Biochemist: The target is the Z-binding domain of rat double-stranded RNA-specific adenosine deaminase: LSISQNPEQKVLNRLEELGEGKATTAYALARELRTPKKDINRILYSLERKGKLHRGVGKPPLWSLVP

The starting antibody Fv, numbered sequentially along each chain, is: VH: EVQLVESGGGLVQPGGSLRLSCAASGFTFSNYEMNWVRQAPGKGLEWVGEILRLGKSDTTHYAESVKGRFTISRDDSKNSLYLQMNSLKTEDTAVYYCAREGLYVDGIYIYNEGGGPWGQGTTVTVSS VL: DIVMTQTPLSLSVTPGQPASISCKSSQSLTDGDDPIELNWVLQKPGQSPQRLIYEASKRVSGVPDRFSGSGSGTDFTLKISRVEAEDVGVYYCMQLDPQITFGQGTKLEIK

Predicted complex (target, then binder):
Amino acid sequence: LSISQNPEQKVLNRLEELGEGKATTAYALARELRTPKKDINRILYSLERKGKLHRGVGKPPLWSLVP
Amino acid sequence: EVQLVESGGGLVQPGGSLRLSCAASGFTFSNYEMNWVRQAPGKGLEWVGEILRLGKSDTTHYAESVKGRFTISRDDSKNSLYLQMNSLKTEDTAVYYCAREGLYVDGIYIYNEGGGPWGQGTTVTVSS
Amino acid sequence: DIVMTQTPLSLSVTPGQPASISCKSSQSLTDGDDPIELNWVLQKPGQSPQRLIYEASKRVSGVPDRFSGSGSGTDFTLKISRVEAEDVGVYYCMQLDPQITFGQGTKLEIK
């Protein structure tokens, strides 16, 4: 049986596809991954705590991979 | 001027297939996410599906009512959006609109005020 | 999936009078400081839909200022301060988080 990619990996993969130095919003990720923005935000903040993502200071924040 | 023009509608029997096209002009098509929306006679608007900006070729989503039967694709070099409709049912009878949504500029998502216009629609009639 | 419920489904308004249309979502569309993904769309007779309001309260360029949107959480309202003959049509609320979902529509008529 195939194992579905977990939500965190989907977010990481999408950010990798954007490329180094690029950032996007929780809204854009929610649309692209068809996942409610609240759940995307939960994932994004979890990944930030794990040191995998950088959160920009804007409103809404822009999210990018930590180099 | 931003324009979206749908075509390919027609009369088809249940179980048949049609391919709809949406020709885009007046904007940078590749920067936009595109949607198909339909309206059955005398009814409200119903989302059919989307194809998101070409971040990946497999980023399509569908309403449950059409999943497995409809396929959305795009060709950015031709500024064109497509809807392949298979195994058509009488319930698929509707005017089909294409609509743009979502804008990326330099890798940053911009939710712009218009998304843009909707096309004029193309009519699909599924009837015995 | 989020369900969008509009009330009323039909209304008749004397020209020059205000109109108000309510849209309720089955889940909150408010998520901290993020923009609210709620739009209002008008379909005039014989025409394709056109967007009037985005982010719950912002008018699309070219939309008359007699149209205003408001709301947060699950409750949203479109108001027309003075209805004109050209405002006839069906109004839909539309949310985009994470996919487009429409309300049932509200038919506005002139009496």

All structures and effects here come from computed predictions, and none is confirmed by experiment.

What does tyrosine in place of light Asp34 do?

Structural biologist: Predicted binding is essentially unchanged. The aspartate lies against target Lys37 and hydrogen-bonds to target Asn41. The tyrosine cannot be placed reliably, and the starting sequence remains the working design.

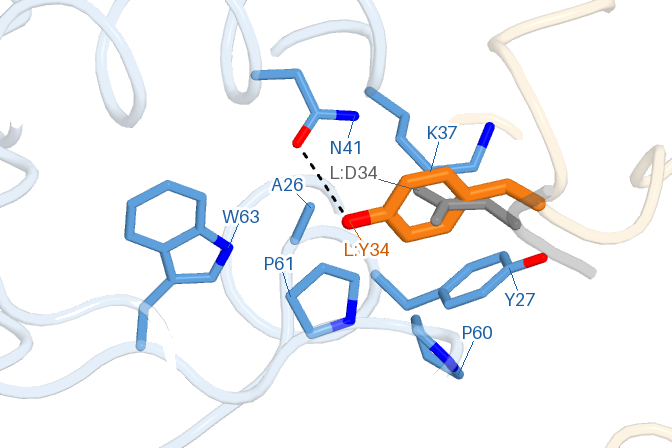
Tyrosine in place of light Asp34, with the old side chain gray, the new one orange, and target residues including Lys37 and Asn41 blue. In every panel, a dashed line is a polar contact in that particular model; the text counts only contacts that most of the models share.

Biochemist: How about aspartate in place of heavy Glu33, with arginine in place of heavy Thr59?

Structural biologist: The calculation is about neutral, so neither is kept. Heavy Glu33 forms a salt bridge with target Arg31, and heavy Thr59 touches target Glu32. The new structure is too uncertain to show whether the replacements find partners.

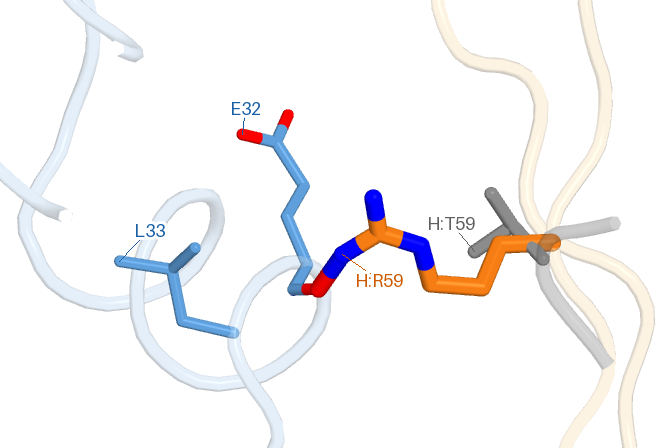
Arginine in place of heavy Thr59 near target Glu32 and Leu33, with the old binder overlaid on the new pose.

Biochemist: And glutamate in place of each of light Asp33, Asp34 and Asp97?

Structural biologist: Predicted binding stays about level, and the aspartates remain. Light Glu34 and Glu97 gain salt bridges to target Lys37, but light position 33 loses its bridge to target Lys59, as does heavy Glu33 to target Arg31. Gains and losses may cancel.

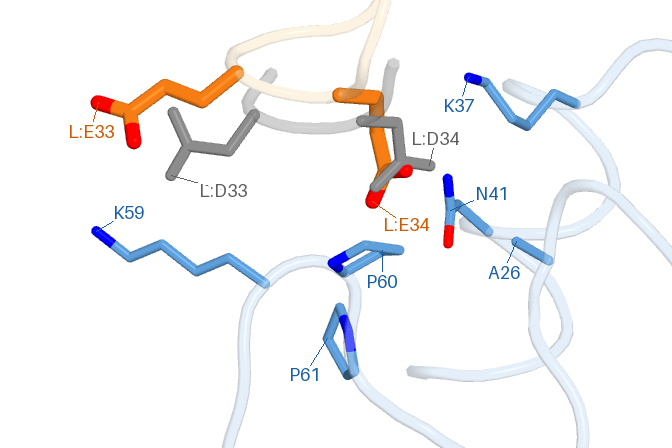
Glutamates in place of light Asp33 and Asp34, with target Lys37, Asn41 and Lys59.

Biochemist: What about arginine in place of heavy Tyr109, plus aspartate in place of light Pro98?

Structural biologist: Predicted binding is improved, and this candidate becomes the working design. The arginine keeps the tyrosine's contact with target Tyr27 but not Ala28. Light Asp98 trades proline's packing along target Arg34, Thr35 and Pro36 for a hydrogen bond from its backbone to target Arg31. An acid may suit that basic patch, though this pair alone cannot assign credit.

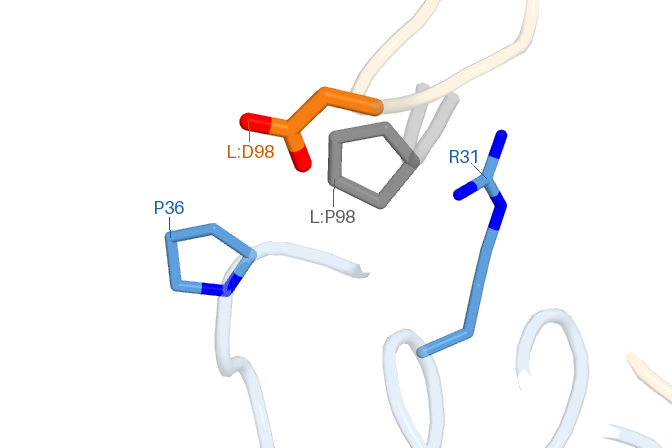
Aspartate in place of light Pro98 near target Arg31 and Pro36, with the old binder overlaid on the new pose.

Biochemist: Suppose we put tyrosine in place of both heavy Arg109 and Ile110, and proline in place of light Asp98?

Structural biologist: That is computed to be unfavorable. It undoes both adopted swaps and alters heavy Ile110, which has no stable target contact. The reversals may be responsible, but there is no dependable structure to check.

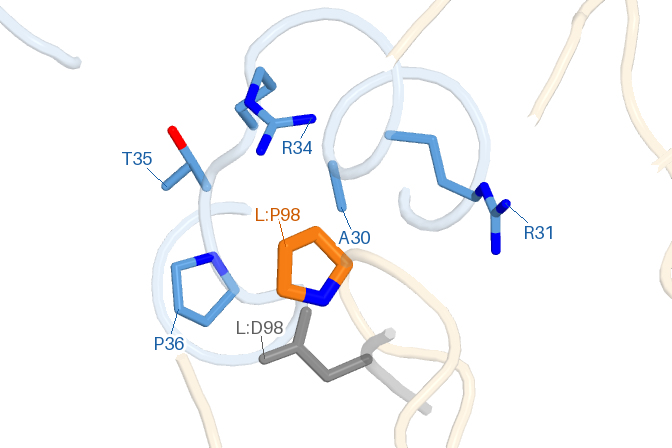
Proline in place of light Asp98, with target Arg31, Arg34, Thr35 and Pro36.

Biochemist: How does tryptophan in place of heavy Leu54 fare?

Structural biologist: It is less likely to bind, by the model. Leucine rests on target Ala28 and Glu32, while tryptophan also reaches target Arg14, Leu18, Thr24 and Leu29. However, the binder shifts, bringing heavy Glu33 near the like-charged target Glu32 and breaking light Asp31's salt bridge to target Lys37. The bulky ring seems to gain local contact at the expense of the wider fit.

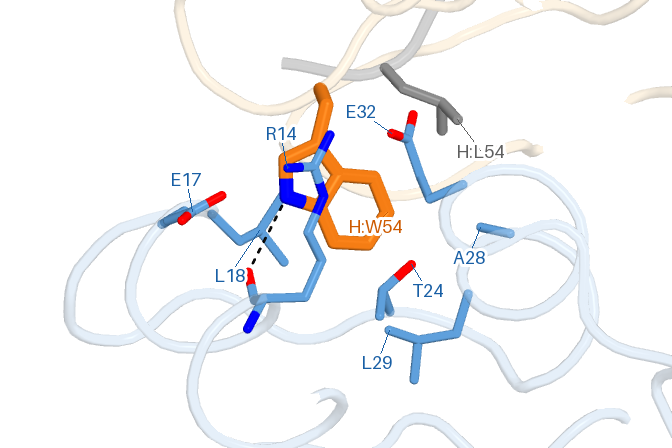
Tryptophan in place of heavy Leu54, with target Arg14, Leu18, Ala28 and Glu32.

Biochemist: And tyrosine in place of light Asp31?

Structural biologist: Predicted binding is sharply reduced. The aspartate pairs with target Lys37 and hydrogen-bonds to target Asn41 and the backbone of target Lys38. Tyrosine's position is uncertain, but its ring may be too large for this polar site.

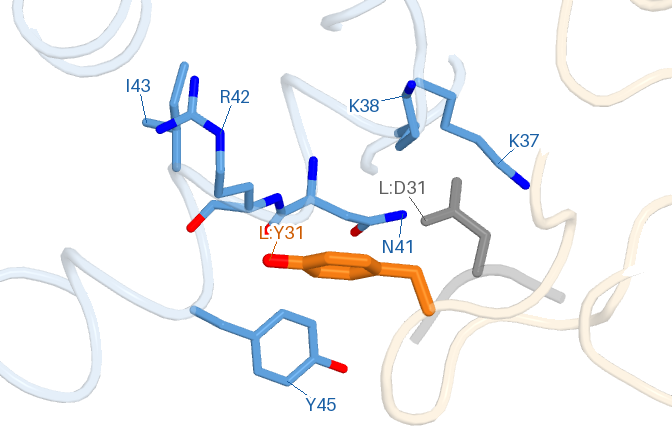
Tyrosine in place of light Asp31, with target Lys37, Lys38 and Asn41.

Biochemist: What of lysine in place of heavy Leu54, proline in place of light Asp33 and valine in place of light Ile36?

Structural biologist: The calculation disfavors this candidate. In the working design, heavy Leu54 touches target Ala28 and Glu32, light Asp33 hydrogen-bonds to target Tyr45 and pairs with target Arg55, and light Ile36 has no consistent contact. With no trustworthy new structure, the cause stays open.

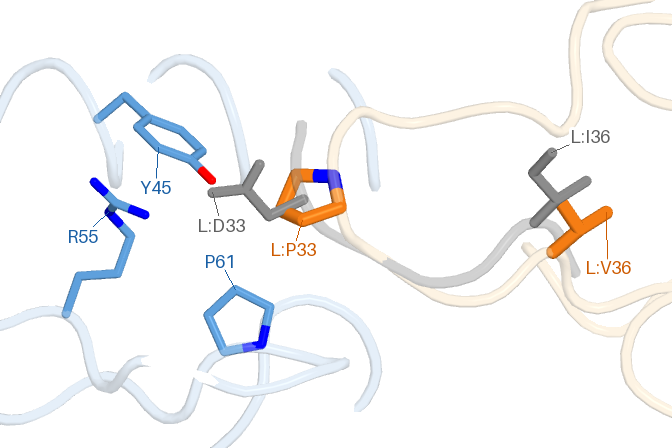
Proline in place of light Asp33 and valine in place of light Ile36, with target Tyr45, Arg55 and Pro61.

Biochemist: What happens with tyrosine in place of light Asp33?

Structural biologist: This swap is predicted to diminish binding. The ring leans on target Asn41 and Tyr45 but gives up the hydrogen bonds to target Tyr45 and the salt bridge to target Arg55. Packing apparently fails to repay those polar contacts.

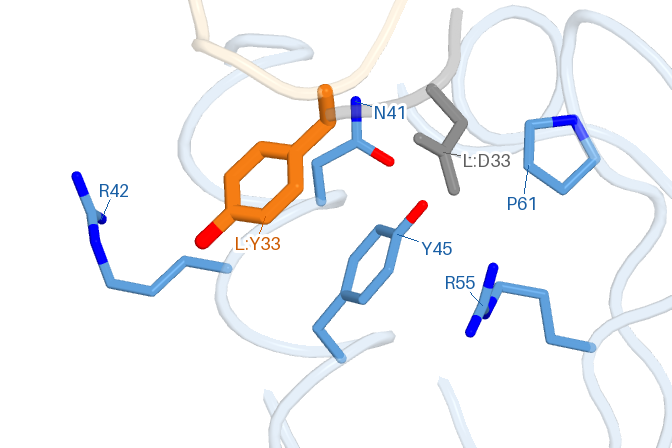
Tyrosine in place of light Asp33, with target Asn41, Tyr45 and Arg55.

Biochemist: And proline in place of light Asp33, alone?

Structural biologist: It is strongly disfavored by the calculation. No reliable structure emerges, but proline lacks both the charge and the backbone NH, and may distort the loop. The contacts do not explain why the earlier combination containing it suffers less.

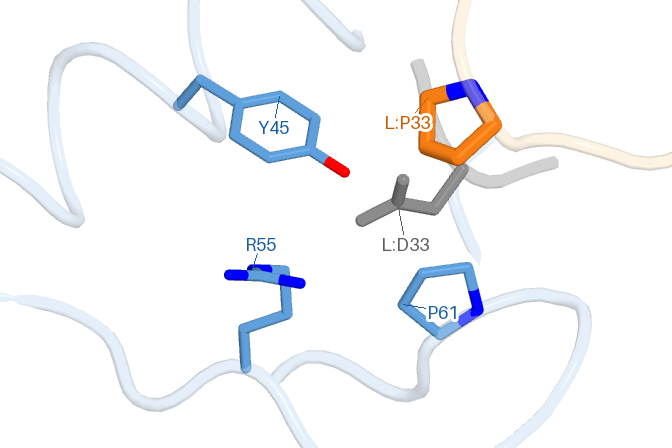
Proline in place of light Asp33, with target Tyr45, Arg55 and Pro61.

Biochemist: What about proline in place of light Asp98, by itself?

Structural biologist: Predicted binding is reduced. Proline keeps the backbone bond to target Arg31 and regains its packing along target Arg34 to Pro36, yet the binder shifts and loses hydrogen bonds to target Tyr27 and Thr24. This isolates a contribution from light Asp98, perhaps through charge or backbone freedom.

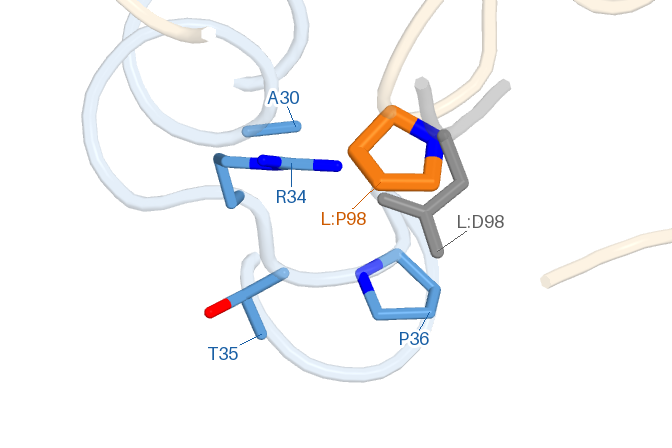
Proline in place of light Asp98 near target Arg34, Thr35 and Pro36, with the old binder overlaid on the new pose.

Biochemist: And glutamate in place of light Asp98?

Structural biologist: The model sees little difference, so aspartate stays. Glutamate loses the backbone bond and only grazes target Arg31, Pro36 and Lys37. That suggests being acidic, or simply not proline, matters more than that bond.

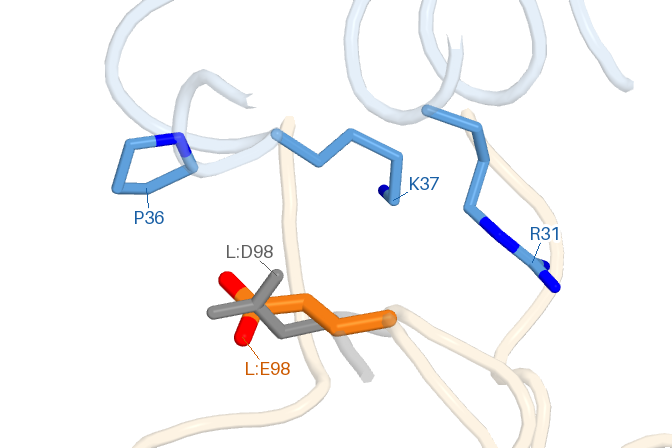
Glutamate in place of light Asp98, with target Arg31, Pro36 and Lys37.

Biochemist: What does tryptophan in place of heavy Glu33 do?

Structural biologist: It is predicted to boost binding, and joins the working design. Glutamate offers a hydrogen bond to target Tyr27, whereas tryptophan spreads across target Tyr27, Ala28 and Arg31. That helix face presents a ring, a methyl group and arginine's long stem, plausibly a good bed for an indole.

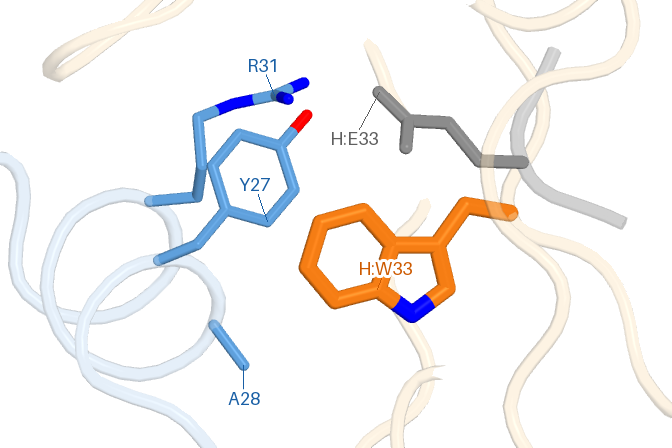
Tryptophan in place of heavy Glu33, with target Tyr27, Ala28 and Arg31.

Biochemist: How about asparagine in place of light Leu96?

Structural biologist: This candidate is more likely to bind, by the model, and is carried forward. Leucine merely brushes target Tyr27 and Arg31. Asparagine hydrogen-bonds to both through its backbone and to the tyrosine through its side chain. Those bonds seem to outweigh losses elsewhere, including light Asp97's bond to target Lys37.

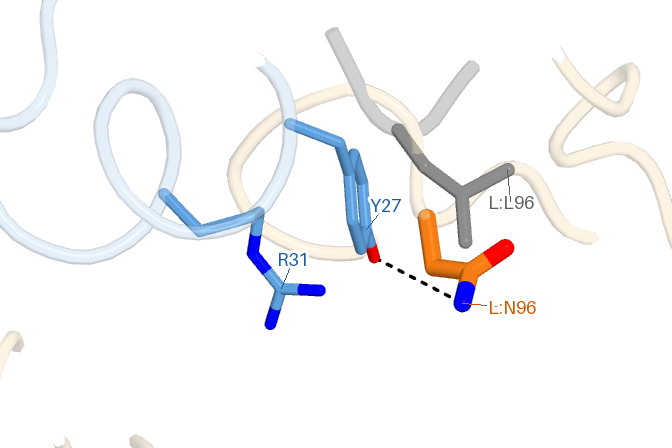
Asparagine in place of light Leu96, with target Tyr27 and Arg31.

Biochemist: And tyrosine in place of heavy Arg109, alone?

Structural biologist: Predicted binding is greatly reduced, so arginine stays. Local contacts do not explain it, since arginine now hardly reaches target Tyr27 while tyrosine sits against it. The effect may be indirect: light Asn96 loses its backbone bonds, and light Asp34 its salt bridge to target Lys37.

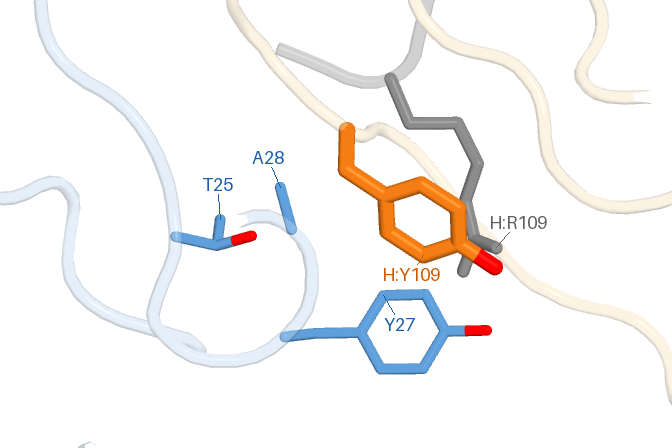
Tyrosine in place of heavy Arg109, with target Thr25, Tyr27 and Ala28.

Biochemist: What about asparagine in place of both heavy Leu54 and Tyr104, with serine in place of light Asp31?

Structural biologist: The combination is computed to be favorable, and all three are kept. Heavy Asn54 retains leucine's contacts with target Leu18 and Glu32 while adding hydrogen bonds to target Arg14, Thr24 and Glu32. Heavy Asn104 gives up the contact with target Tyr27. Light Ser31 preserves the hydrogen bond to target Asn41 and touches target Lys38 instead of Lys37. The added bonds may help, but no swap is tested separately.

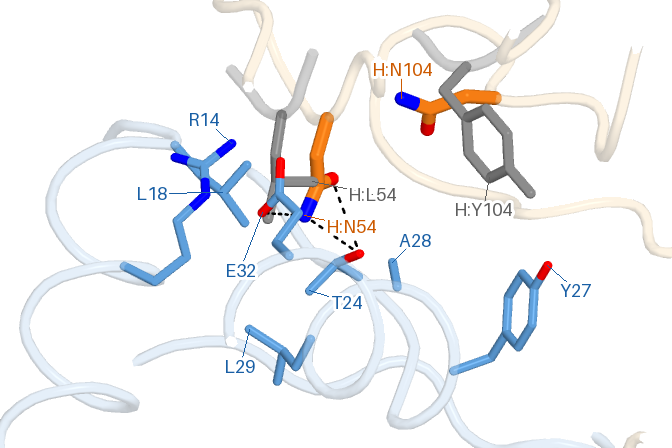
Asparagines in place of heavy Leu54 and Tyr104, with target Arg14, Thr24, Tyr27 and Glu32.

Biochemist: And serine in place of heavy Lys56, with asparagine in place of heavy Asp106?

Structural biologist: The calculation disfavors the pair. Heavy position 56 has no lasting target contact either way, and heavy position 106 goes from skimming target Lys22 to skimming target Leu18 and Ala23. The cost may arise elsewhere: heavy Asn54 lets go of target Glu32, and heavy Arg53 pairs with that glutamate but approaches the like-charged target Arg14.

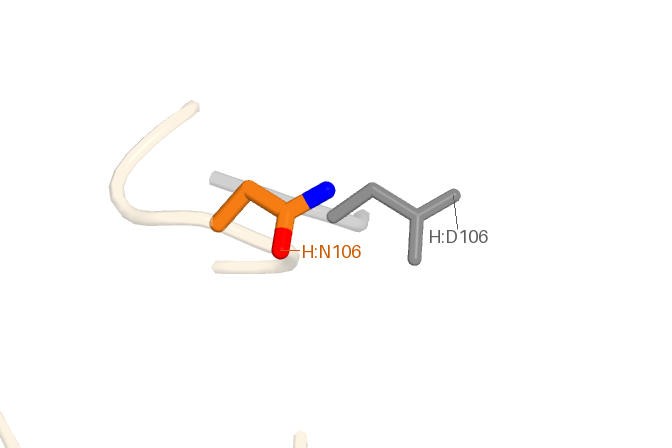
Asparagine in place of heavy Asp106, with no target residue near enough to draw.

Biochemist: Which design comes out best overall?

Structural biologist: The one carrying heavy Trp33, Asn54, Asn104 and Arg109 with light Ser31, Asn96 and Asp98. Its predicted binding is greatly improved over the start, and its interface is modelled confidently.

Its sequence is: VH: EVQLVESGGGLVQPGGSLRLSCAASGFTFSNYWMNWVRQAPGKGLEWVGEILRNGKSDTTHYAESVKGRFTISRDDSKNSLYLQMNSLKTEDTAVYYCAREGLNVDGIRIYNEGGGPWGQGTTVTVSS VL: DIVMTQTPLSLSVTPGQPASISCKSSQSLTSGDDPIELNWVLQKPGQSPQRLIYEASKRVSGVPDRFSGSGSGTDFTLKISRVEAEDVGVYYCMQNDDQITFGQGTKLEIK

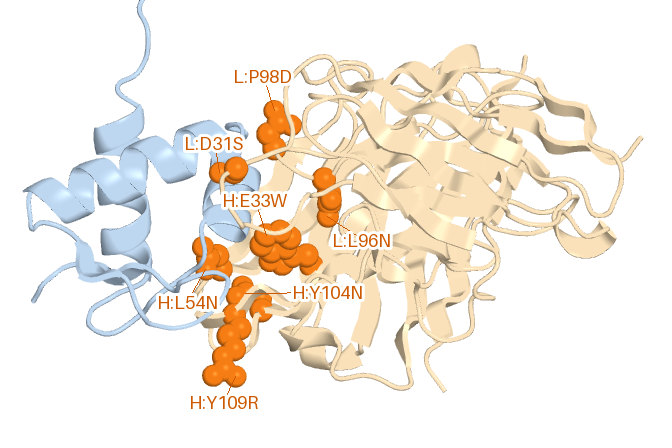
The whole final complex, with the target pale blue, the binder pale orange, and side chains that differ from the start as orange spheres.

Biochemist: So what does this target want from a binder?

Structural biologist: The predictions favor an interface centered on target Tyr27 and Arg31. That means a broad aromatic at heavy 33, a small hydrogen-bonding residue at light 96, and acids at heavy 50 and 101 to pair with the arginine. Heavy Leu52, heavy Ile110 and light Ile100 add nonpolar packing. Arginine is strongly preferred to tyrosine at heavy 109, despite little direct contact.

Along the basic stretch from target Arg34 to Asn41, they favor acidic and small polar side chains: light Glu37, Asp97 and Asp98, with light Ser31 and Asp34 bonding to target Asn41. Near target Thr24 and Glu32, a compact amide at heavy 54 appears suitable, though its support, like that for light Ser31, comes only from a combination.

They disfavor tryptophan at heavy 54, tyrosine at light 31 or 33, and proline at light 33 or 98. In these models, extra packing tends to help only when the surrounding polar contacts largely survive.